User: The target is large ribosomal subunit protein bL25 from Myxococcota, possibly just one domain, and the binder is a nanobody.

Target: MELSKVSATARATKGKGPARRLRASGQIPAVTYGKGRAARSLAVSPEQVADVLQSERGVNSVIELEVDGKEKLNVLIGEYQYHPVTRRLLHADFIEVDLNDPVEVKVPLELTGKAQGVVMGGKLQQVFLEVPVRCVPTKIPTKILHDVTELQIEQQVSAADLKLPEGVEILLPPKKTLATIATDRRAKSAEDEGAEDEKKKK

Starting design: QVQLVETGGGLVQAGGSLRLSCATSGFTFSIAAMGWYRQAPGKERELVASINRRMLTMYADSVKGRFTISRDNAKNTISLEMNSLKPDDTAVYYCNIIGSFDDEEDNWGQGTQVTVSS

Co-folded model of the target and the binder:
């Protein structure tokens, strides 16, 4: 688990001309704000930001933002945008965080083990690929693991069943179903009922 | 054309409350990070509260615990609930888009005056 690093240069100028020249030189505009500081205009490497976005934690990465080679801030990615056609990063903004203050984030849920219900012919259906949690930025887990080896046909994994690392609070109701094991027949029937309910609302 | 219209300011006694509102148009509100700024005469405009599209909020230390920012994407508005007001909160309050998304023009509205008397 490594802290991501992004280098930034403070900018004094704003507007169409400076921003266009910045992108032509291979950098993108950014802003850092939060934690009682005035917002600051920055220039950052889109390659460094893209590397963070492609990392294991993605947008939930805690970043050490180094401004002008001397000031270091702890930040999360607040906003970013890719050009819809060229796929180039257009901007990325950073929110300064206090490492002791909890934040709310979504964390991947990974089910492990070979469920006995699947061995016996059922189908594992994972309803939540990510779960919302509250924790301090340094304790954001890369993923939440849950062993489903003993899960049987027609059994469910609920939010209350997860074993969370210390300092991590799940933000779902305890009874919320995260995964279930169904037969092909029942899984198809439940899917059909959901679609029919949506049609009735029309 | 980005348009921002601030309302809800006024005169209030110290310890009182106000709710500011900002009506927006001319940009895609639902994906923009939005903020409330304030500026006293002769001082720099400062960001006092922000909210992004994921509802992550941040506050200046001077207002933390007293101010609450919120957004309504259906109405393209943001609001600022200001409680326990102090004379130091006296300023013209502005809303705007935060960050580099549309860094190319000044889009500031008229603002709304908040005056806190002792």
């Amino acid at each position: 688990m490594e802290l991501s690093k992004v280098s930034a240069t403070a900018r004094a100028t704003k507007g169409k001309g400076p921003a266009r020249r910045l992108r032509a030189s291979g950098q993108i505009p950014a802003v850092t704000y939060g934690k009682g500081r005035a917002a600051r205009s920055l220039a950052v490497s889109p390659e460094q930001v893209a590397d963070v976005l492609q990392s294991e934690r993605g947008v939930n990465s805690v970043i050490e933002l180094e401004v002008d080679g001397k000031e270091k801030l702890n930040v999360l990615i607040g906003e970013y945008q890719y050009h819809p056609v060229t796929r180039r990063l257009l901007h990325a903004d950073f929110i300064e965080v206090d490492l002791n203050d909890p934040v709310e984030v979504k964390v991947p849920l990974e089910l492990t083990g070979k469920a006995q219900g699947v061995v016996m012919g059922g189908k594992l259906q994972q309803v939540f690929l990510e779960v919302p949690v509250r924790c301090v930025p340094t304790k954001i887990p890369t993923k939440i693991l849950h062993d489903v080896t003993e899960l049987q046909i027609e059994q469910q994994v609920s939010a209350a069943d997860l074993k969370l690392p210390e300092g991590v609070e799940i933000l779902l109701p305890p009874k919320k179903t995260l995964a279930t094991i169904a037969t092909d027949r029942r899984a198809k029937s439940a899917e059909d009922e959901g679609a029919e309910d949506e049609k009735k609302k029309k | 054309q980005v348009q921002l219209v601030e309302t809800g300011g006024g005169l209030v006694q110290a310890g009182g409350s106000l709710r500011l509102s900002c009506a927006t148009s001319g940009f895609t509100f639902s994906i923009a990070a939005m903020g409330w700024y304030r500026q006293a005469p002769g001082k720099e405009r400062e960001l006092v509260a922000s909210i992004n599209r994921r509802m992550l909020t941040m506050y200046a230390d001077s207002v933390k615990g007293r101010f609450t920012i919120s957004r309504d994407n259906a109405k393209n508005t943001i609001s600022l609930e200001m409680n326990s007001l102090k004379p130091d909160d006296t300023a013209v309050y502005y809303c705007n888009i935060i960050g580099s998304f549309d860094d190319e023009e000044d889009n500031w509205g008229q603002g709304t005056q908040v005056t806190v008397s002792s």

How does this design sit on the target?

Reply: The predictions give it no reliable placement. Every structure and binding outcome discussed here is computed, not measured. Numbering runs sequentially along each chain, without an antibody scheme.

User: Take that as the parent, with no contacts to go on. What about N52Y and R53N in the binder's CDR2, plus F101Y and E105W in CDR3?

Reply: The mutant ranks worse. Despite the added aromatic surface, it has no settled position either, so contacts cannot explain the drop.

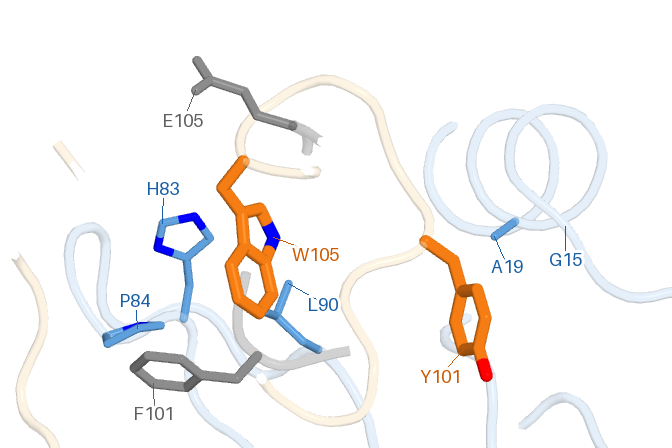
F101Y and E105W near target G15, H83 and L90, with the old binder overlaid on the new pose, old side chains gray, new ones orange and target residues blue. Dashes in these pictures mark polar contacts in a single prediction; the description keeps to bonds found in a majority of the models.

User: How about A33I in CDR1 with S100R in CDR3?

Reply: These larger side chains are expected to reduce affinity. The binder remains unplaced, leaving the cause unclear.

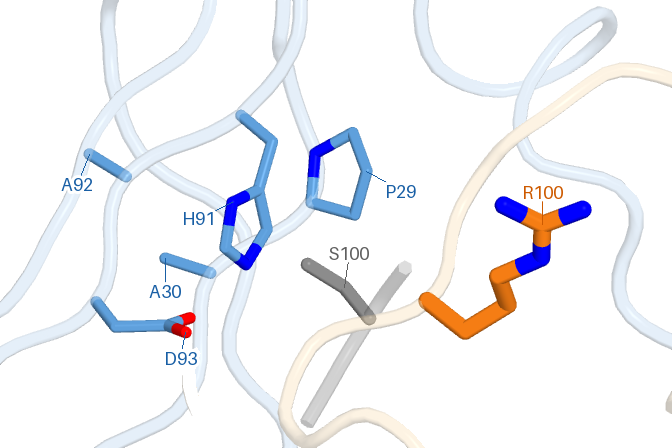
S100R with target P29, H91 and D93.

User: And A33H with S100T, at the same positions?

Reply: This pair is inferior by the score, and again there is no dependable interface to interpret.

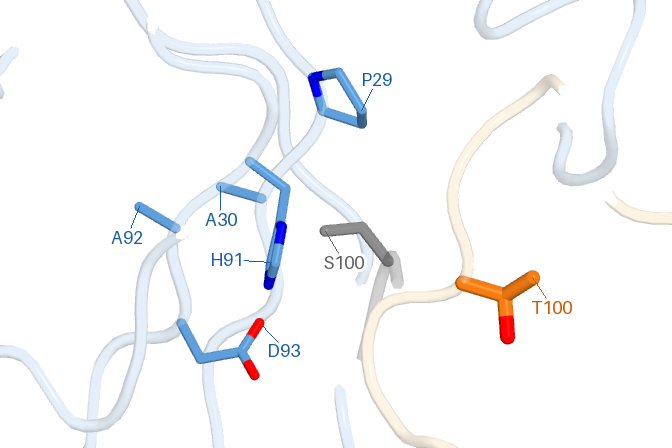
S100T with target P29, H91 and D93.

User: What do S50V and M58N, both in CDR2, do to the unplaced parent?

Reply: The mutant ranks far better and becomes the parent, now with a defined pose. V50 rests against target Y33. N58 lies against target G34 and I95 and hydrogen-bonds to the backbone of K35 and E96. Valine plausibly suits the aromatic ring, while asparagine's amide offers hydrogen bonding that methionine lacks. Their individual shares are unknown.

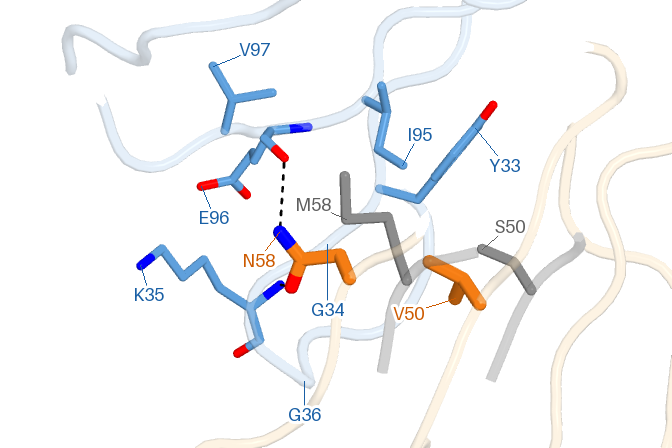
M58N and S50V with target Y33, G34, K35, I95 and E96.

User: Binder V50, N52 and I98 all touch target Y33, N52 also through a hydrogen bond, and G99 grazes target V31 and A39. What follows from V50T, N52Y, I98L and G99N?

Reply: They are expected to reduce affinity greatly, and the pose becomes uncertain. Changing several neighbors of Y33 at once probably spoils the fit around its ring.

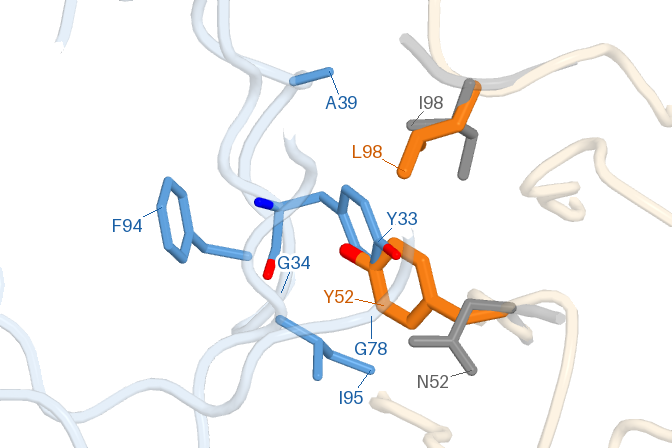
N52Y and I98L overlaid on the parent's pose, with target Y33, A39 and I95.

User: Binder A33 sits against target Y33, and binder Y59 brushes target K35 and G36. What about A33L with Y59K?

Reply: That mutant is far inferior by the score and has no reliable placement. Leucine may crowd the tyrosine, or the new lysine may repel target K35.

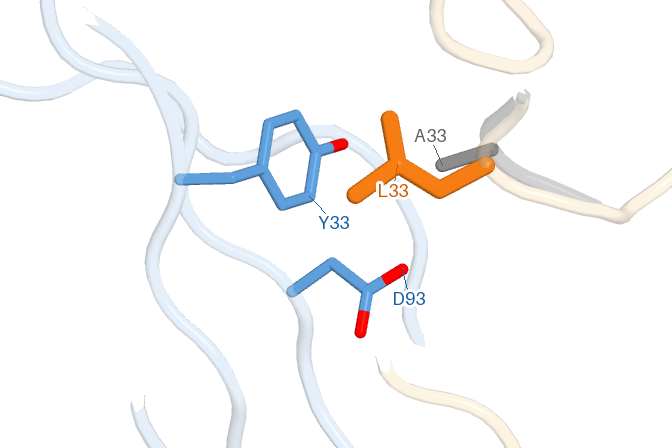
A33L overlaid on the parent's pose, with target Y33 and D93.

User: Binder R54 lies along target V59 and G78, hydrogen-bonding to N60 and the backbone of V59 and I77. Binder L56 touches target L76 and I95. Suppose R54Y and L56N join N52V and Y59H?

Reply: It ranks far worse, with no defined pose. The likely cost is giving up hydrogen-bonding groups at 52 and 54 while turning a hydrophobic contact polar at 56.

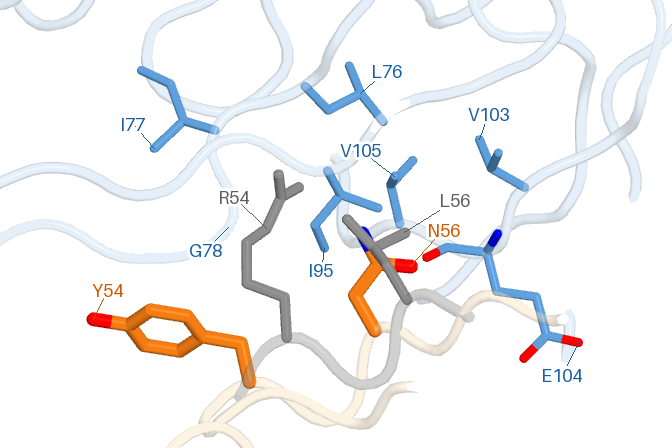
R54Y and L56N with target L76, I77, G78 and I95.

User: Consider N58A, Y59H, I98M and G99K. These involve the binder's bonds to the K35 and E96 backbone and its contacts around target Y33.

Reply: Predicted affinity falls sharply, and the placement dissolves. Alanine cannot make N58's side-chain hydrogen bonds, and lysine may be too large at 99, though neither is tested alone.

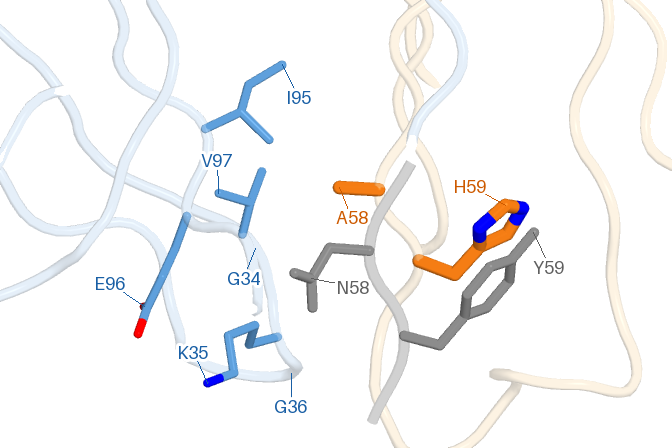
N58A and Y59H with target G34, K35, G36 and E96.

User: What about just N52G and Y59H, at the hydrogen bond to target Y33 and the light contact with K35 and G36?

Reply: By the score, it is far inferior. Neither new residue keeps a consistent contact, although binder framework K64 gains one with target D101. Losing the asparagine's hold on Y33 is a plausible cause, but Y59H may contribute.

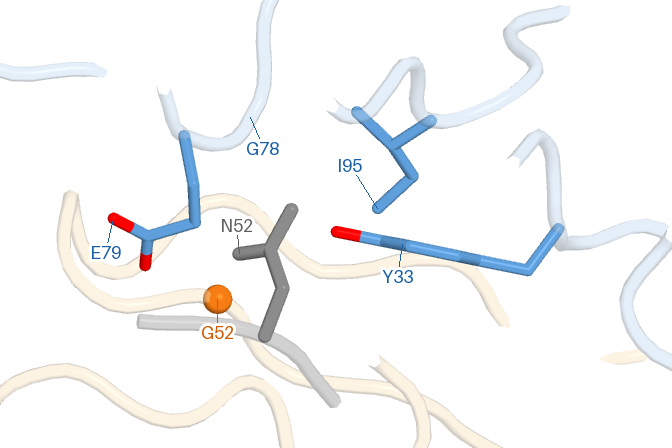
N52G with target Y33, G78, E79 and I95.

User: Binder I31 in CDR1 skims target E79. How does I31L fare with A33Y, L56Y and Y59R, whose old residues meet target Y33, L76 and I95, and K35 and G36, respectively?

Reply: This combination ranks far worse and cannot be placed with confidence. Tyrosine may be too bulky where alanine and leucine fit, and arginine brings positive charge toward target K35.

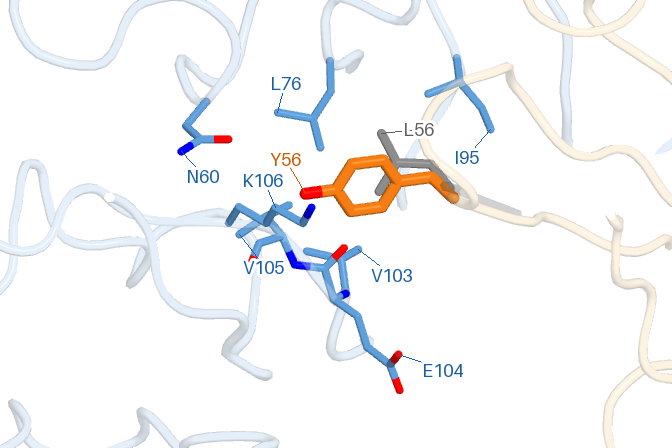
L56Y overlaid on the parent's pose, with target N60, L76 and I95.

User: Binder S100 hydrogen-bonds to target H91, while binder D103 has no lasting partner. What if S100R and D103G accompany N58R and Y59H?

Reply: A large reduction in affinity is expected, and the pose is lost. Long arginines probably cannot reproduce the short-reach hydrogen bonds of N58 and S100.

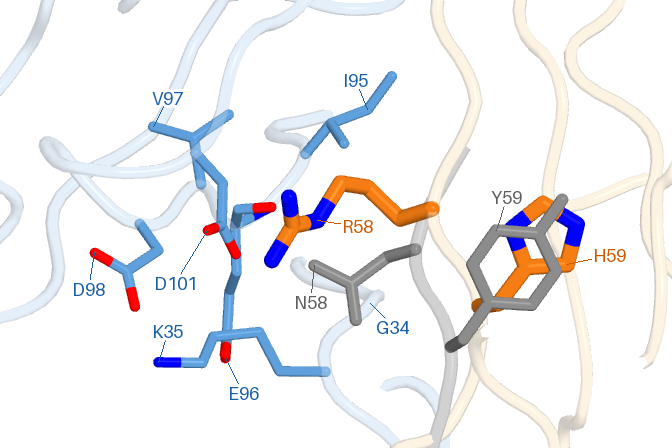
N58R and Y59H with target G34, K35, E96 and D98.

User: And N52R with D103E, changing one residue bonded to target Y33 and one without a partner?

Reply: The mutant is far inferior by the score, with no trustworthy pose. Since D103E is conservative, N52R is the likelier culprit. Tyrosine, valine, glycine and arginine at 52 all appear in poorer mutants, suggesting that asparagine's size and polarity both matter.

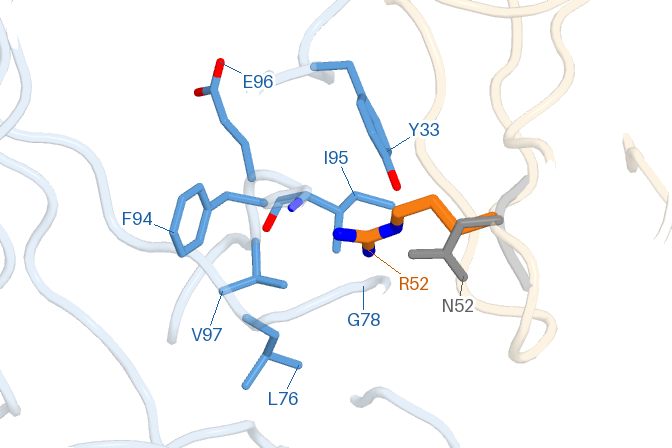
N52R overlaid on the parent's pose, with target Y33, L76 and I95.

User: Binder I31 only skims target E79, and G99 only grazes target V31 and A39. What do I31T and G99A do?

Reply: This mutant ranks better and is the new parent. T31 lightly touches target E79 and Q81, while A99 nestles against target V31, Y33 and D93. Binder F101 gains contacts with target Q81, L90 and H91, and binder K64 is no longer close to the like-charged target K35. Alanine's methyl may fill a small gap and steady CDR3, though I31T could share the credit.

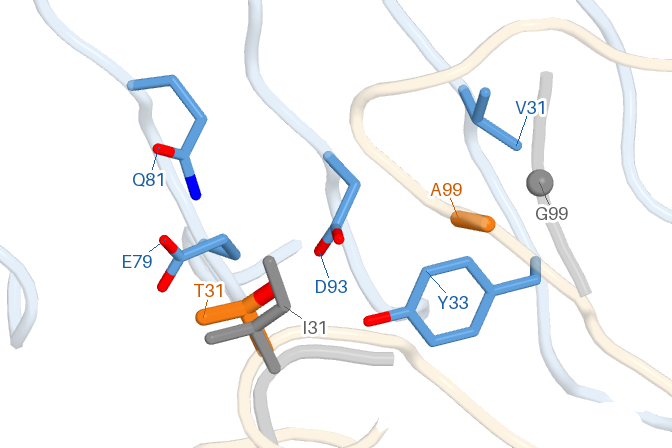
G99A and I31T with target V31, Y33, E79, Q81 and D93.

User: Binder L56 touches target L76 and I95. N58 touches target G34, K35 and I95 and bonds to the K35 and E96 backbone. What about L56F with N58S?

Reply: The pair is expected to reduce affinity. F56 meets target Y33, G34 and I95 but leaves L76, and S58 bonds to the backbone of K35 and G36, leaving E96. Binder D102 gains target K16, but binder K64 loses its salt bridge to target D101, L47 loses target R37, and A99 loses Y33. The larger ring and shorter polar side chain seem to shift the fit.

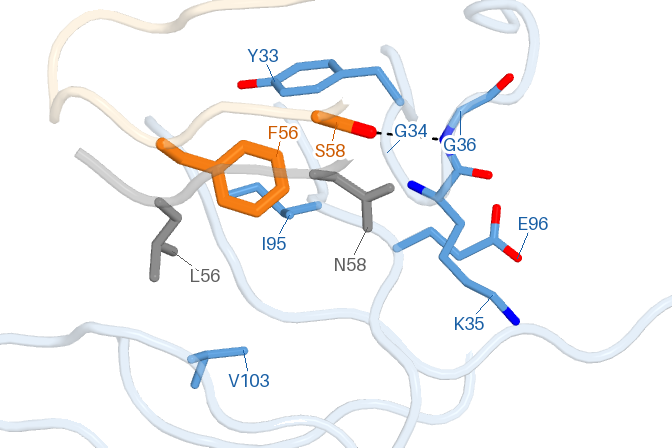
L56F and N58S with target Y33, G34, K35, G36 and I95.

User: Binder R54 bonds to target V59, N60 and I77, while binder E104 has no regular contact. How do R54G and E104L fare?

Reply: They rank far worse. G54 merely brushes target E79 and K202, and L104 brushes K14. CDR3 gains other contacts with target K14 and K16, including a salt bridge from D106, but binder A33 and N52 lose target Y33. This suggests that the arginine helps anchor the whole pose.

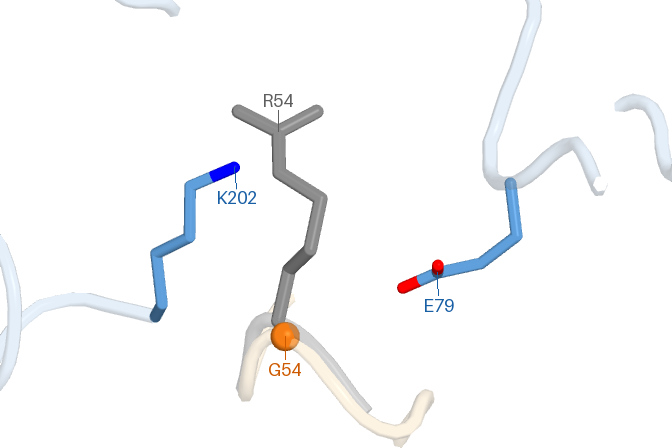
R54G with target E79 and K202, the old binder overlaid on the new pose.

User: Binder R53 forms a salt bridge with target E79, and binder F101 lies against target Q81, L90 and H91. What about R53S with F101L?

Reply: It ranks about the same, so the parent stays. S53 hydrogen-bonds to E79, while L101 keeps only Q81. Binder T31 settles against E79, E104 gains a backbone hydrogen bond with target K14, and A99 loses Y33. Gains and losses may cancel, and the salt bridge appears dispensable.

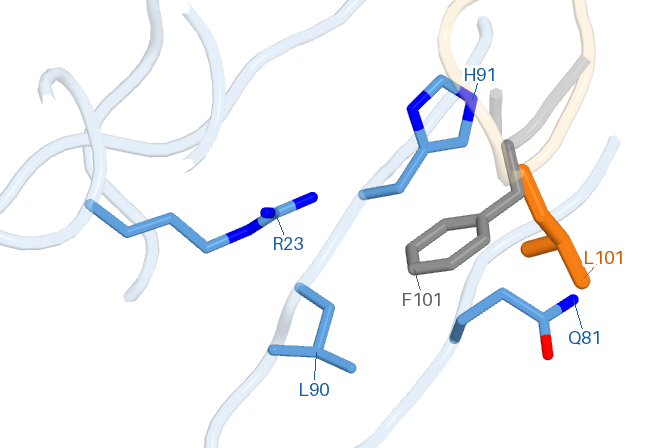
F101L with target R23, Q81, L90 and H91.

User: Binder T31 lightly touches target E79 and Q81, R53 pairs with E79, I98 meets Y33, and D102 has no stable partner. What comes of T31N, R53S, I98V and D102E?

Reply: The mutant is superior by the score and becomes the parent. N31 rests against E79, S53 hydrogen-bonds to it, V98 keeps Y33, and E102 remains without a partner. Compact polar residues may suit E79, and valine may fit the tyrosine more comfortably, but no substitution is isolated.

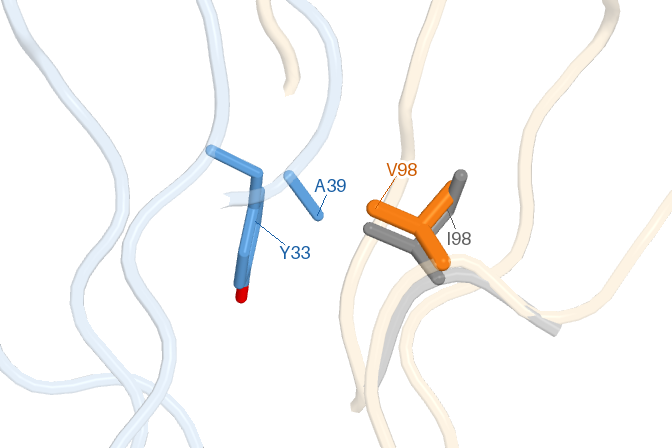
I98V with target Y33 and A39.

User: Which design is best overall?

Reply: That one, which ranks far better than the start and has a confidently predicted interface. It carries I31N, S50V, R53S, M58N, I98V, G99A and D102E.

Final design: QVQLVETGGGLVQAGGSLRLSCATSGFTFSNAAMGWYRQAPGKERELVAVINSRMLTNYADSVKGRFTISRDNAKNTISLEMNSLKPDDTAVYYCNIVASFEDEEDNWGQGTQVTVSS

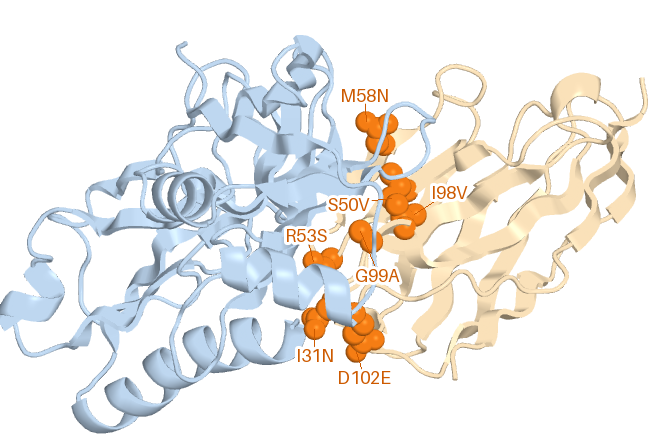
The final complex, with the target pale blue, the binder pale orange and side chains that differ from the start as orange spheres.

User: What does this target want from a binder?

Reply: The predictions favor surrounding target Y33 with small nonpolar side chains, namely binder A33, V50, V98 and A99, plus a hydrogen bond from N52. In CDR2, they favor arginine at 54 for target V59, N60 and I77, leucine at 56 for L76 and I95, and asparagine at 58 for the K35 and E96 backbone.

Small polar residues at binder 31 and 53 suit target E79. Binder F101 covers target Q81, L90 and H91, though a mutant with leucine there holds its rank. At the edges, binder K64 pairs with target D101, and binder D103 meets target K14 and the G15 backbone.

The predictions disfavor bulky residues around Y33 and replacing binder N52, R54, L56 or N58. Every mutant that changes binder Y59 also fares poorly. All these substitutions come in combination, so each individual preference remains an inference.